# Nanobody substitutions against an Actinomycetota Hsp70 family protein

Target, an Hsp70 family protein from Actinomycetota (possibly a single domain): MSDRAYHLGIDLGTTFTACGLARDGRAEVVTLGVRTAAVPTVAHRLAGGAFLGGEAAENRAVSEPARVAREFKRRLGDPTPLLLGGQPVDPTRLYAEVLGWVVDHARTTEGQGPELVAVTHPAT

Starting nanobody, numbered sequentially along the chain: QVQLVESGGGLVQAGASLRLSCAASGSTSSIIYIDMGWYRQAPGKQRELVAAIHVILDKINYADSVKGRFTISRDRAKNMVYLQMNSLKPEDTAVYYCNFKGLYYGRDYDSWGQGTQVTVSS

Here is the predicted structure of the unmutated complex.
Amino acid sequence: MSDRAYHLGIDLGTTFTACGLARDGRAEVVTLGVRTAAVPTVAHRLAGGAFLGGEAAENRAVSEPARVAREFKRRLGDPTPLLLGGQPVDPTRLYAEVLGWVVDHARTTEGQGPELVAVTHPAT
Amino acid sequence: QVQLVESGGGLVQAGASLRLSCAASGSTSSIIYIDMGWYRQAPGKQRELVAAIHVILDKINYADSVKGRFTISRDRAKNMVYLQMNSLKPEDTAVYYCNFKGLYYGRDYDSWGQGTQVTVSS
């Protein structure tokens, strides 16, 4: 078992996404942006079907607005799909895709994936 | 490679209870789970849904034949899922399979356990 093992906590909000990790009984903030801990909750669908999140997705909004979604957390449980680049996307699937982007960012930064991912947002 | 491991099966008499557990073995890193559930297959029959949790929506779905008798639950901290089976009937005799669905690097992820036998004698 690697002594670099960690748990990841993700707060995927309607407008901003933040992330922290826990290792050896200590917590620290994950820097998701270039110089920031929090990034916009934005998704951009690449031509190949993969998704970008955060600042990279936000930067694509100017040139490819039809491929960018925002505030999709408000649509969880809504059966109406979003159209991104002409393709329907379930809002709940899109939420999961952005979570995947955060995990991939952490994995790249830490050199290994987390042992556990927890989504820490109040829900009712 | 991640494998799901079921436990808690066995031979019991009608009216008894059993609790099944499902745990992922190996690295689960980078998997975003969407559905976690239990399916069963009796000899000569097709595999059928028993109970499932939609992990993102926190919604539970049960087959009609088990409503009121079976309860699905999960341990969020351990990526484990459980099936509490009360008031067991001979008709519940089957191999029970755990299934986790989700995303792995943007690709659909669908993993099944090897199954645990549940036998209910009259």

All structures and binding outcomes here were predicted by computation, and none was measured in an assay.

## Variant 1: I32V + L103F + Y105F

In the starting binder, the first template, I32 (CDR1) lay against target helix residues A96, L99 and G100. In CDR3, L103 contacted target R93, A96 and E97, and Y105 hydrogen-bonded to target R107. Predicted affinity decreased sharply, and no reliable pose emerged. Altered packing or the missing hydroxyl could have been responsible.

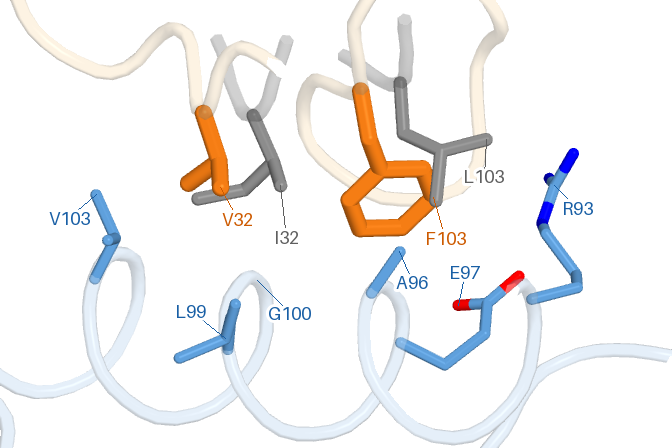
L103F and I32V near target R93, A96, E97 and L99, with old side chains gray, new ones orange and target residues blue. Only one of the repeated predictions is pictured each time, with dashes for its possible hydrogen bonds; the text follows the consensus of the predictions, so the two can differ.

## Variant 2: S30D + H54N + Y105R

Binder S30 (CDR1) grazed target V103, R107 and P114, H54 (CDR2) grazed T92, and Y105 was hydrogen-bonded to R107. The variant was superior by the score and became the template.

D30 formed a salt bridge with target R107, while N54 stayed marginal. Binder R105 rested against R107 despite their like charges. The salt bridge plausibly outweighed that repulsion and the loss of two CDR2 contacts, I56 with target A96 and L57 with T92.

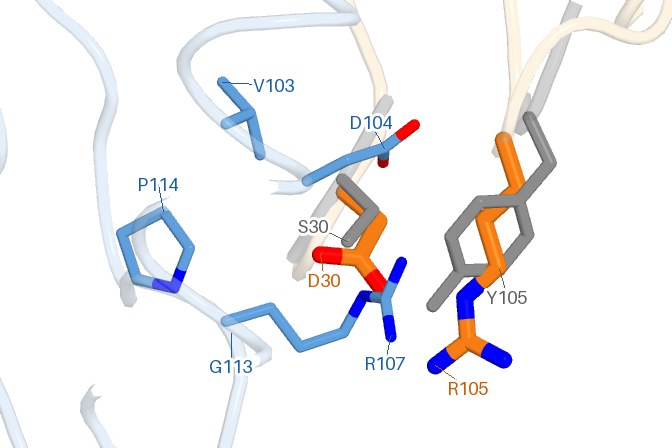
S30D and Y105R near target V103, D104, R107 and P114.

## Variant 3: Y33L + L57I

Binder Y33 (CDR1) had no consistent partner, while L57 (CDR2) touched target loop residues L76 and G77. Predicted affinity increased, and both substitutions were carried forward.

L33 also lacked steady contacts. I57 packed against target L76 and T92, and binder S29 traded target G113 for E115. The β-branched isoleucine may have fitted better between loop and helix, though an indirect effect of L33 was equally possible.

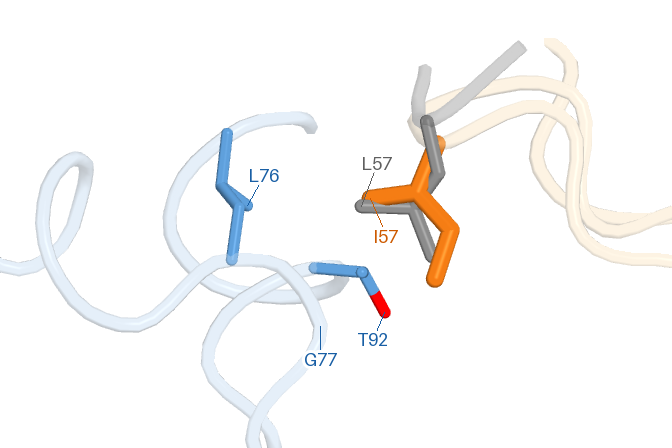
L57I near target L76, G77 and T92.

## Variant 4: S29I + I56G + I57L

Binder S29 (CDR1) hydrogen-bonded to the backbone of target P114. In CDR2, I56 contacted target T92 and Y95, and I57 touched L76 and T92. The set was predicted to be severely damaging and could not be placed with confidence. Leucine had served at 57 earlier, so losing the I56 side chain or adding bulk at 29 seemed likelier causes.

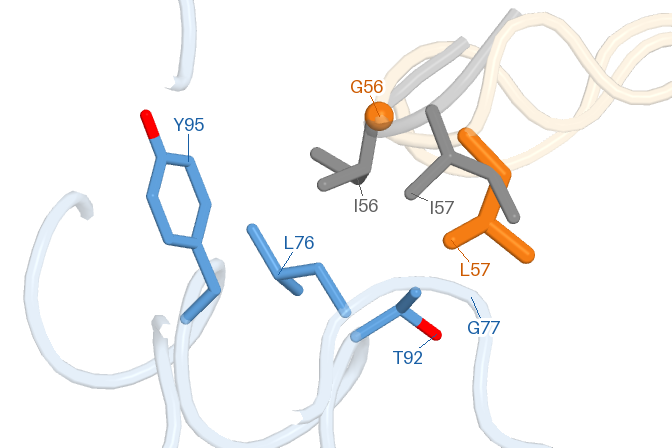
I57L and I56G laid onto the template's pose, near target L76, G77, T92 and Y95.

## Variant 5: T28I + D35T + V55A

Binder T28 and D35 (CDR1) and V55 (CDR2) had no persistent target contacts. Predicted affinity was essentially unchanged, and the template stayed. The new side chains found no partners either, which probably explained the indifference, although binder I57 lost contact with target T92.

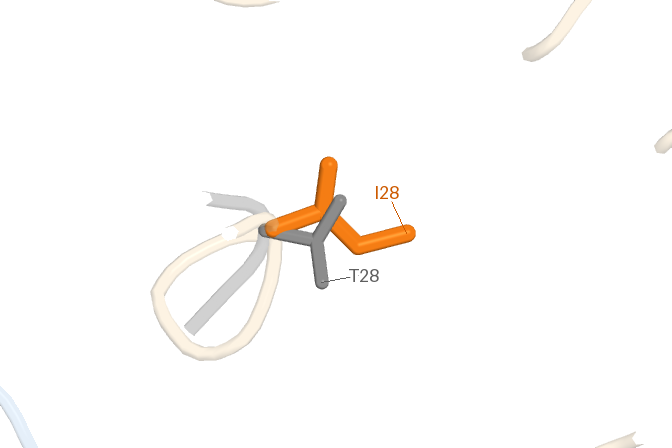
T28I, with no target residue close enough to be drawn.

## Variant 6: S29G + V55A

Binder S29 bonded to the target P114 backbone and leaned on E115, while V55 had no regular partner. The pair was predicted to be tolerated, without displacing the template.

G29 only brushed target V103 and the stretch from P114 to V117. Binder I57 lost target T92, and L103 lost R93. The serine's hydrogen bond thus appeared dispensable.

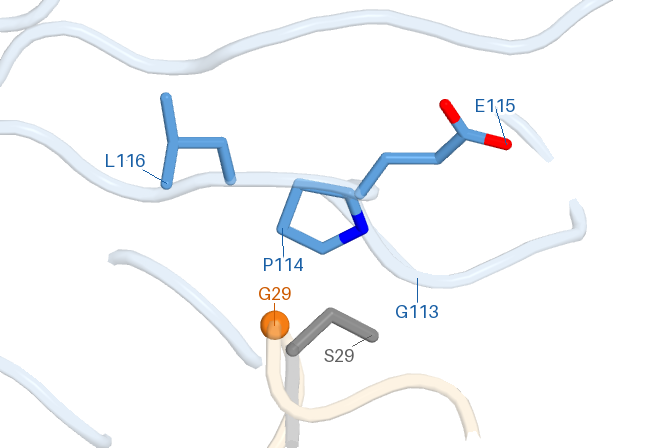
S29G near target G113, P114, E115 and L116.

## Variant 7: D30S + D35T + N54H

Binder D30 was salt-bridged to target R107, D35 had no stable contact, and N54 skimmed T92. This variant was inferior by the score and was dropped.

S30 merely grazed target V103 and R107. H54 packed against T92, which binder I57 lost, and I56 regained A96. Since D35T had been part of a neutral variant, the broken salt bridge was the likeliest cost, though H54 could have contributed.

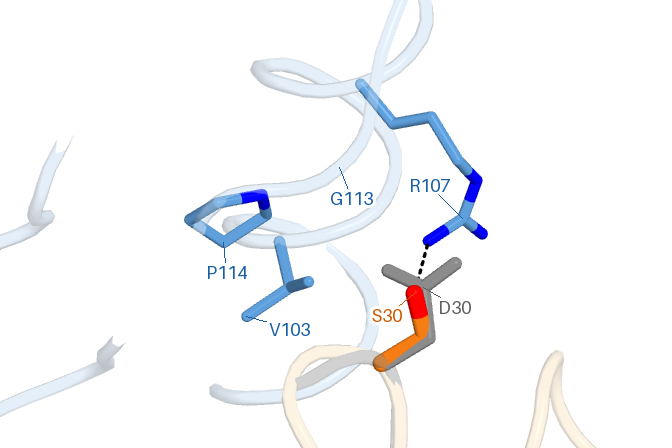
D30S near target V103, R107, G113 and P114.

## Variant 8: D30E + I56E + L103F

Binder D30 paired with target R107, I56 sat against T92 and Y95, and L103 covered R93, A96 and E97. A large decrease in predicted affinity followed, with no dependable pose. Glutamate at 56 would have put a charge on a mostly nonpolar patch, but the longer acid at 30 or the ring at 103 might also have fitted poorly.

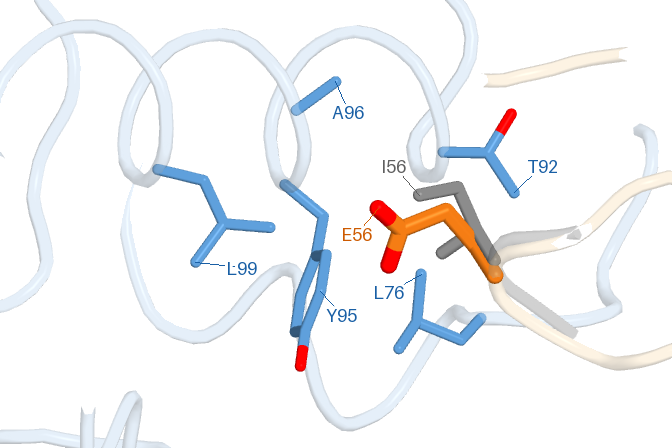
I56E laid onto the template's pose, near target L76, T92, Y95, A96 and L99.

## Variant 9: I56F + L103A + G106E

Binder I56 contacted target T92 and Y95, L103 lay along R93, A96 and E97, and G106 (CDR3) just reached target D104. By the score, the variant was far inferior.

The pose shifted. F56 spread over target L76, T92, Y95, A96 and L99, and binder Y104 hydrogen-bonded to target D104. However, A103 only skimmed target R93, E106 made glancing contacts, and binder I57 lost T92. The added contacts apparently could not offset the displacement and the missing leucine.

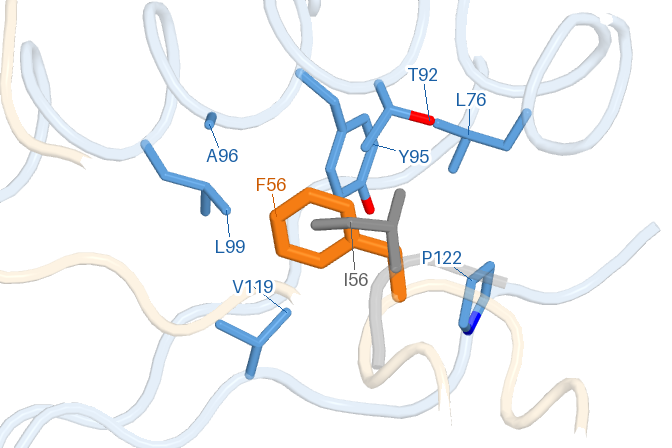
I56F near target L76, T92, Y95, A96 and L99, with the template laid onto the variant's pose.

## Variant 10: D30N + L103Y + R105W

Binder D30 and R105 both met target R107, while L103 rested on the helix around A96. Predicted affinity decreased steeply, leaving no trustworthy pose. Asparagine could not supply the charge for a salt bridge, and two large rings may have crowded CDR3 against the helix.

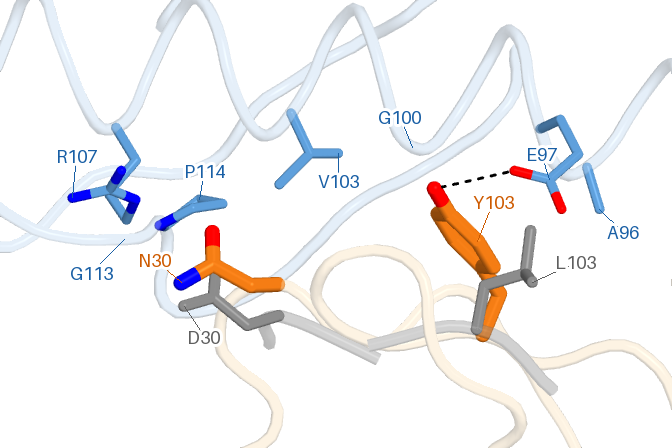
L103Y and D30N near target A96, E97, V103 and R107.

## Variant 11: I32L + N54K + I57M

Binder I32 covered target A96, L99 and G100, N54 lightly touched T92, and I57 contacted L76 and T92. These substitutions were predicted to be highly damaging, and the binding mode became uncertain. Positions 32 and 57 stayed hydrophobic, suggesting that shape mattered there or that lysine was unwelcome at 54.

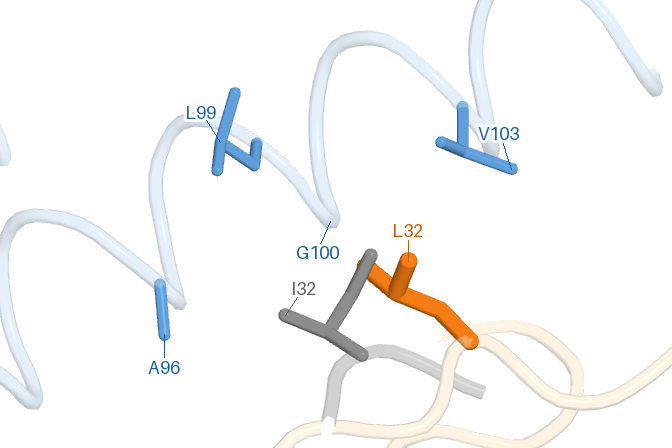
I32L near target A96, L99, G100 and V103.

## Variant 12: I32M + I34V

Binder I32 and I34, both in CDR1, converged on target A96, with I32 also reaching L99 and G100. The pair proved greatly inferior by the score and yielded no convincing pose. Small alanine and glycine residues leave a shallow surface on a helix, which flexible methionine or shorter valine may have covered less snugly.

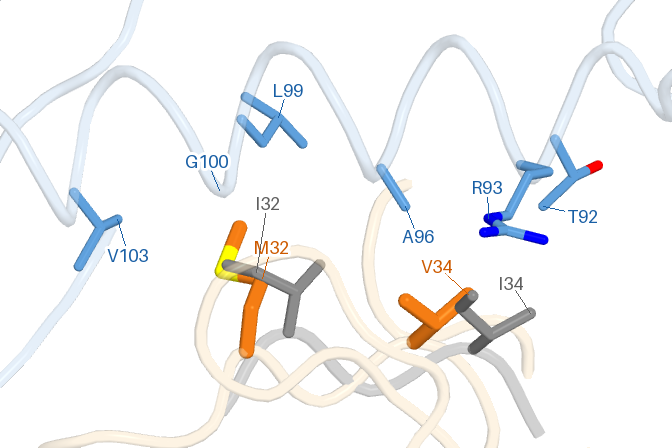
I32M and I34V near target T92, A96, L99 and G100.

## Variant 13: I32R + I56V + I57E

These three binder isoleucines together spanned target L76, T92, Y95, A96, L99 and G100. Predicted affinity decreased drastically, and no pose was credible. Burying two charges against this largely nonpolar surface was probably costly, and valine offered less packing at 56.

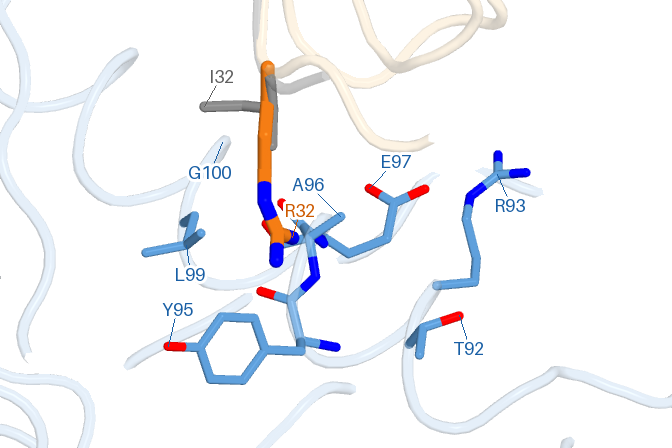
I32R laid onto the template's pose, near target Y95, A96, L99 and G100.

## Variant 14: D30R + I34R + R105H

Binder D30 and R105 adjoined target R107, and I34 touched A96. The combination was predicted to be very damaging, with no well-defined complex. R30 would have turned attraction to target R107 into repulsion, while R34 brought a long, charged side chain to a small nonpolar contact.

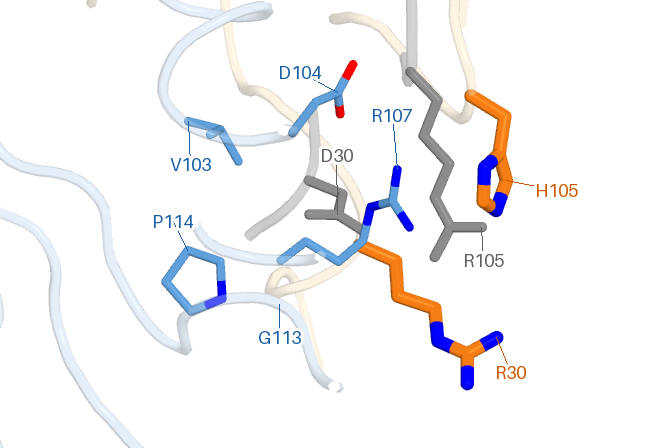
D30R and R105H near target V103, D104, R107 and P114.

## Variant 15: S29K + N54S + L103F

Binder S29 bonded to the target P114 backbone, N54 grazed T92, and L103 contacted R93, A96 and E97. The result was far inferior by the score, and its placement was unresolved. Every variant with a ring at 103 had fared this way, hinting at crowding, though lysine at 29 might also have been too large.

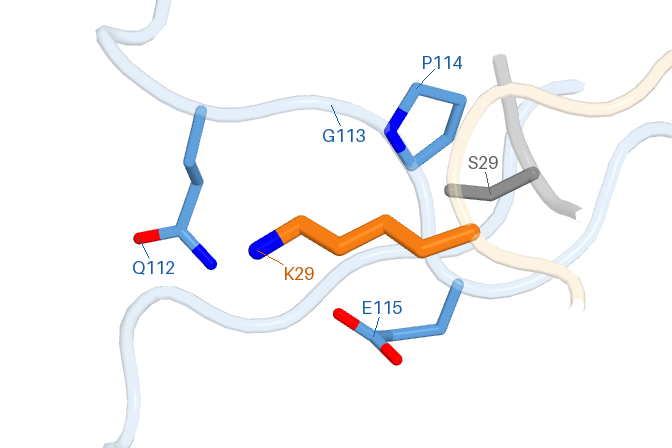
S29K near target Q112, G113, P114 and E115.

## Variant 16: T28I + S29G + D35T

Binder T28 and D35 lacked steady partners, while S29 engaged target P114 and E115. The combination was predicted to be advantageous and became the template.

I28 and T35 made no lasting contacts, and G29 brushed target P114 through V117. Binder S27 gained a hydrogen bond to the target E115 backbone, while I32 lost G100. Glycine may have let CDR1 settle differently, but each substitution had appeared in a neutral variant, so none could be credited alone.

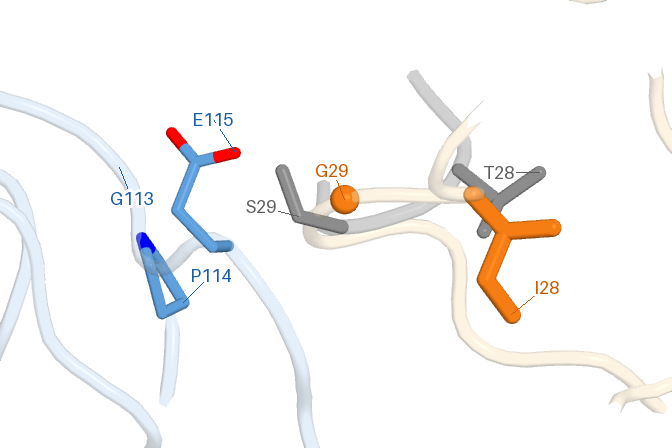
S29G and T28I near target G113, P114 and E115.

## Final design

Variant 16 was the best overall, carrying T28I + S29G + S30D + Y33L + D35T + H54N + L57I + Y105R. Its predicted affinity was far above that of the start, and its interface was modelled with moderate confidence.

Final sequence: QVQLVESGGGLVQAGASLRLSCAASGSIGDIILITMGWYRQAPGKQRELVAAINVIIDKINYADSVKGRFTISRDRAKNMVYLQMNSLKPEDTAVYYCNFKGLYRGRDYDSWGQGTQVTVSS

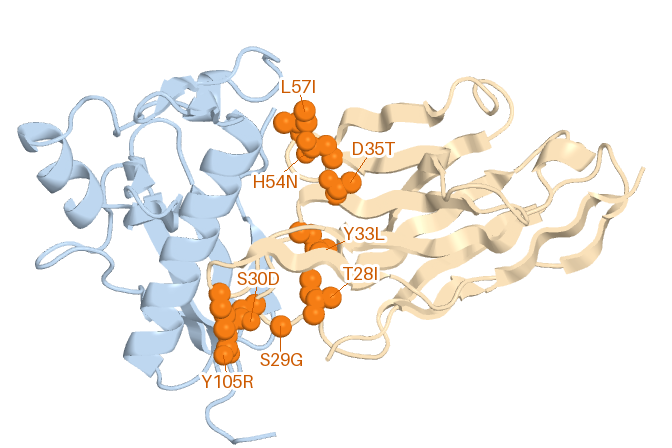
The final complex, with the target pale blue, the binder pale orange and side chains that differ from the start as orange spheres.

## What the predictions favored against this target

The predictions favored branched aliphatic side chains along the target helix: binder I32 on A96 and L99, I34 on A96, I56 on T92, Y95 and nearby L76, and L103 on R93, A96 and E97. Binder I57 extended this patch at target L76. Every variant that changed 32, 34, 56 or 103 scored far lower, even with conservative replacements, although none changed one position alone.

At the edges, the favored design offered aspartates to target arginines, with binder D30 meeting R107 and D108 meeting R93. Binder R105 was accommodated beside target R107, but its own benefit was never isolated. Serine or glycine suited position 29, and with glycine there, binder S27 reached the target E115 backbone in the final design. Binder positions 28, 33, 35 and 55 made no steady contacts and accepted change.

The predictions argued against charges in the nonpolar patch, rings or alanine at 103, bulk at 29, and loss of the aspartate at 30.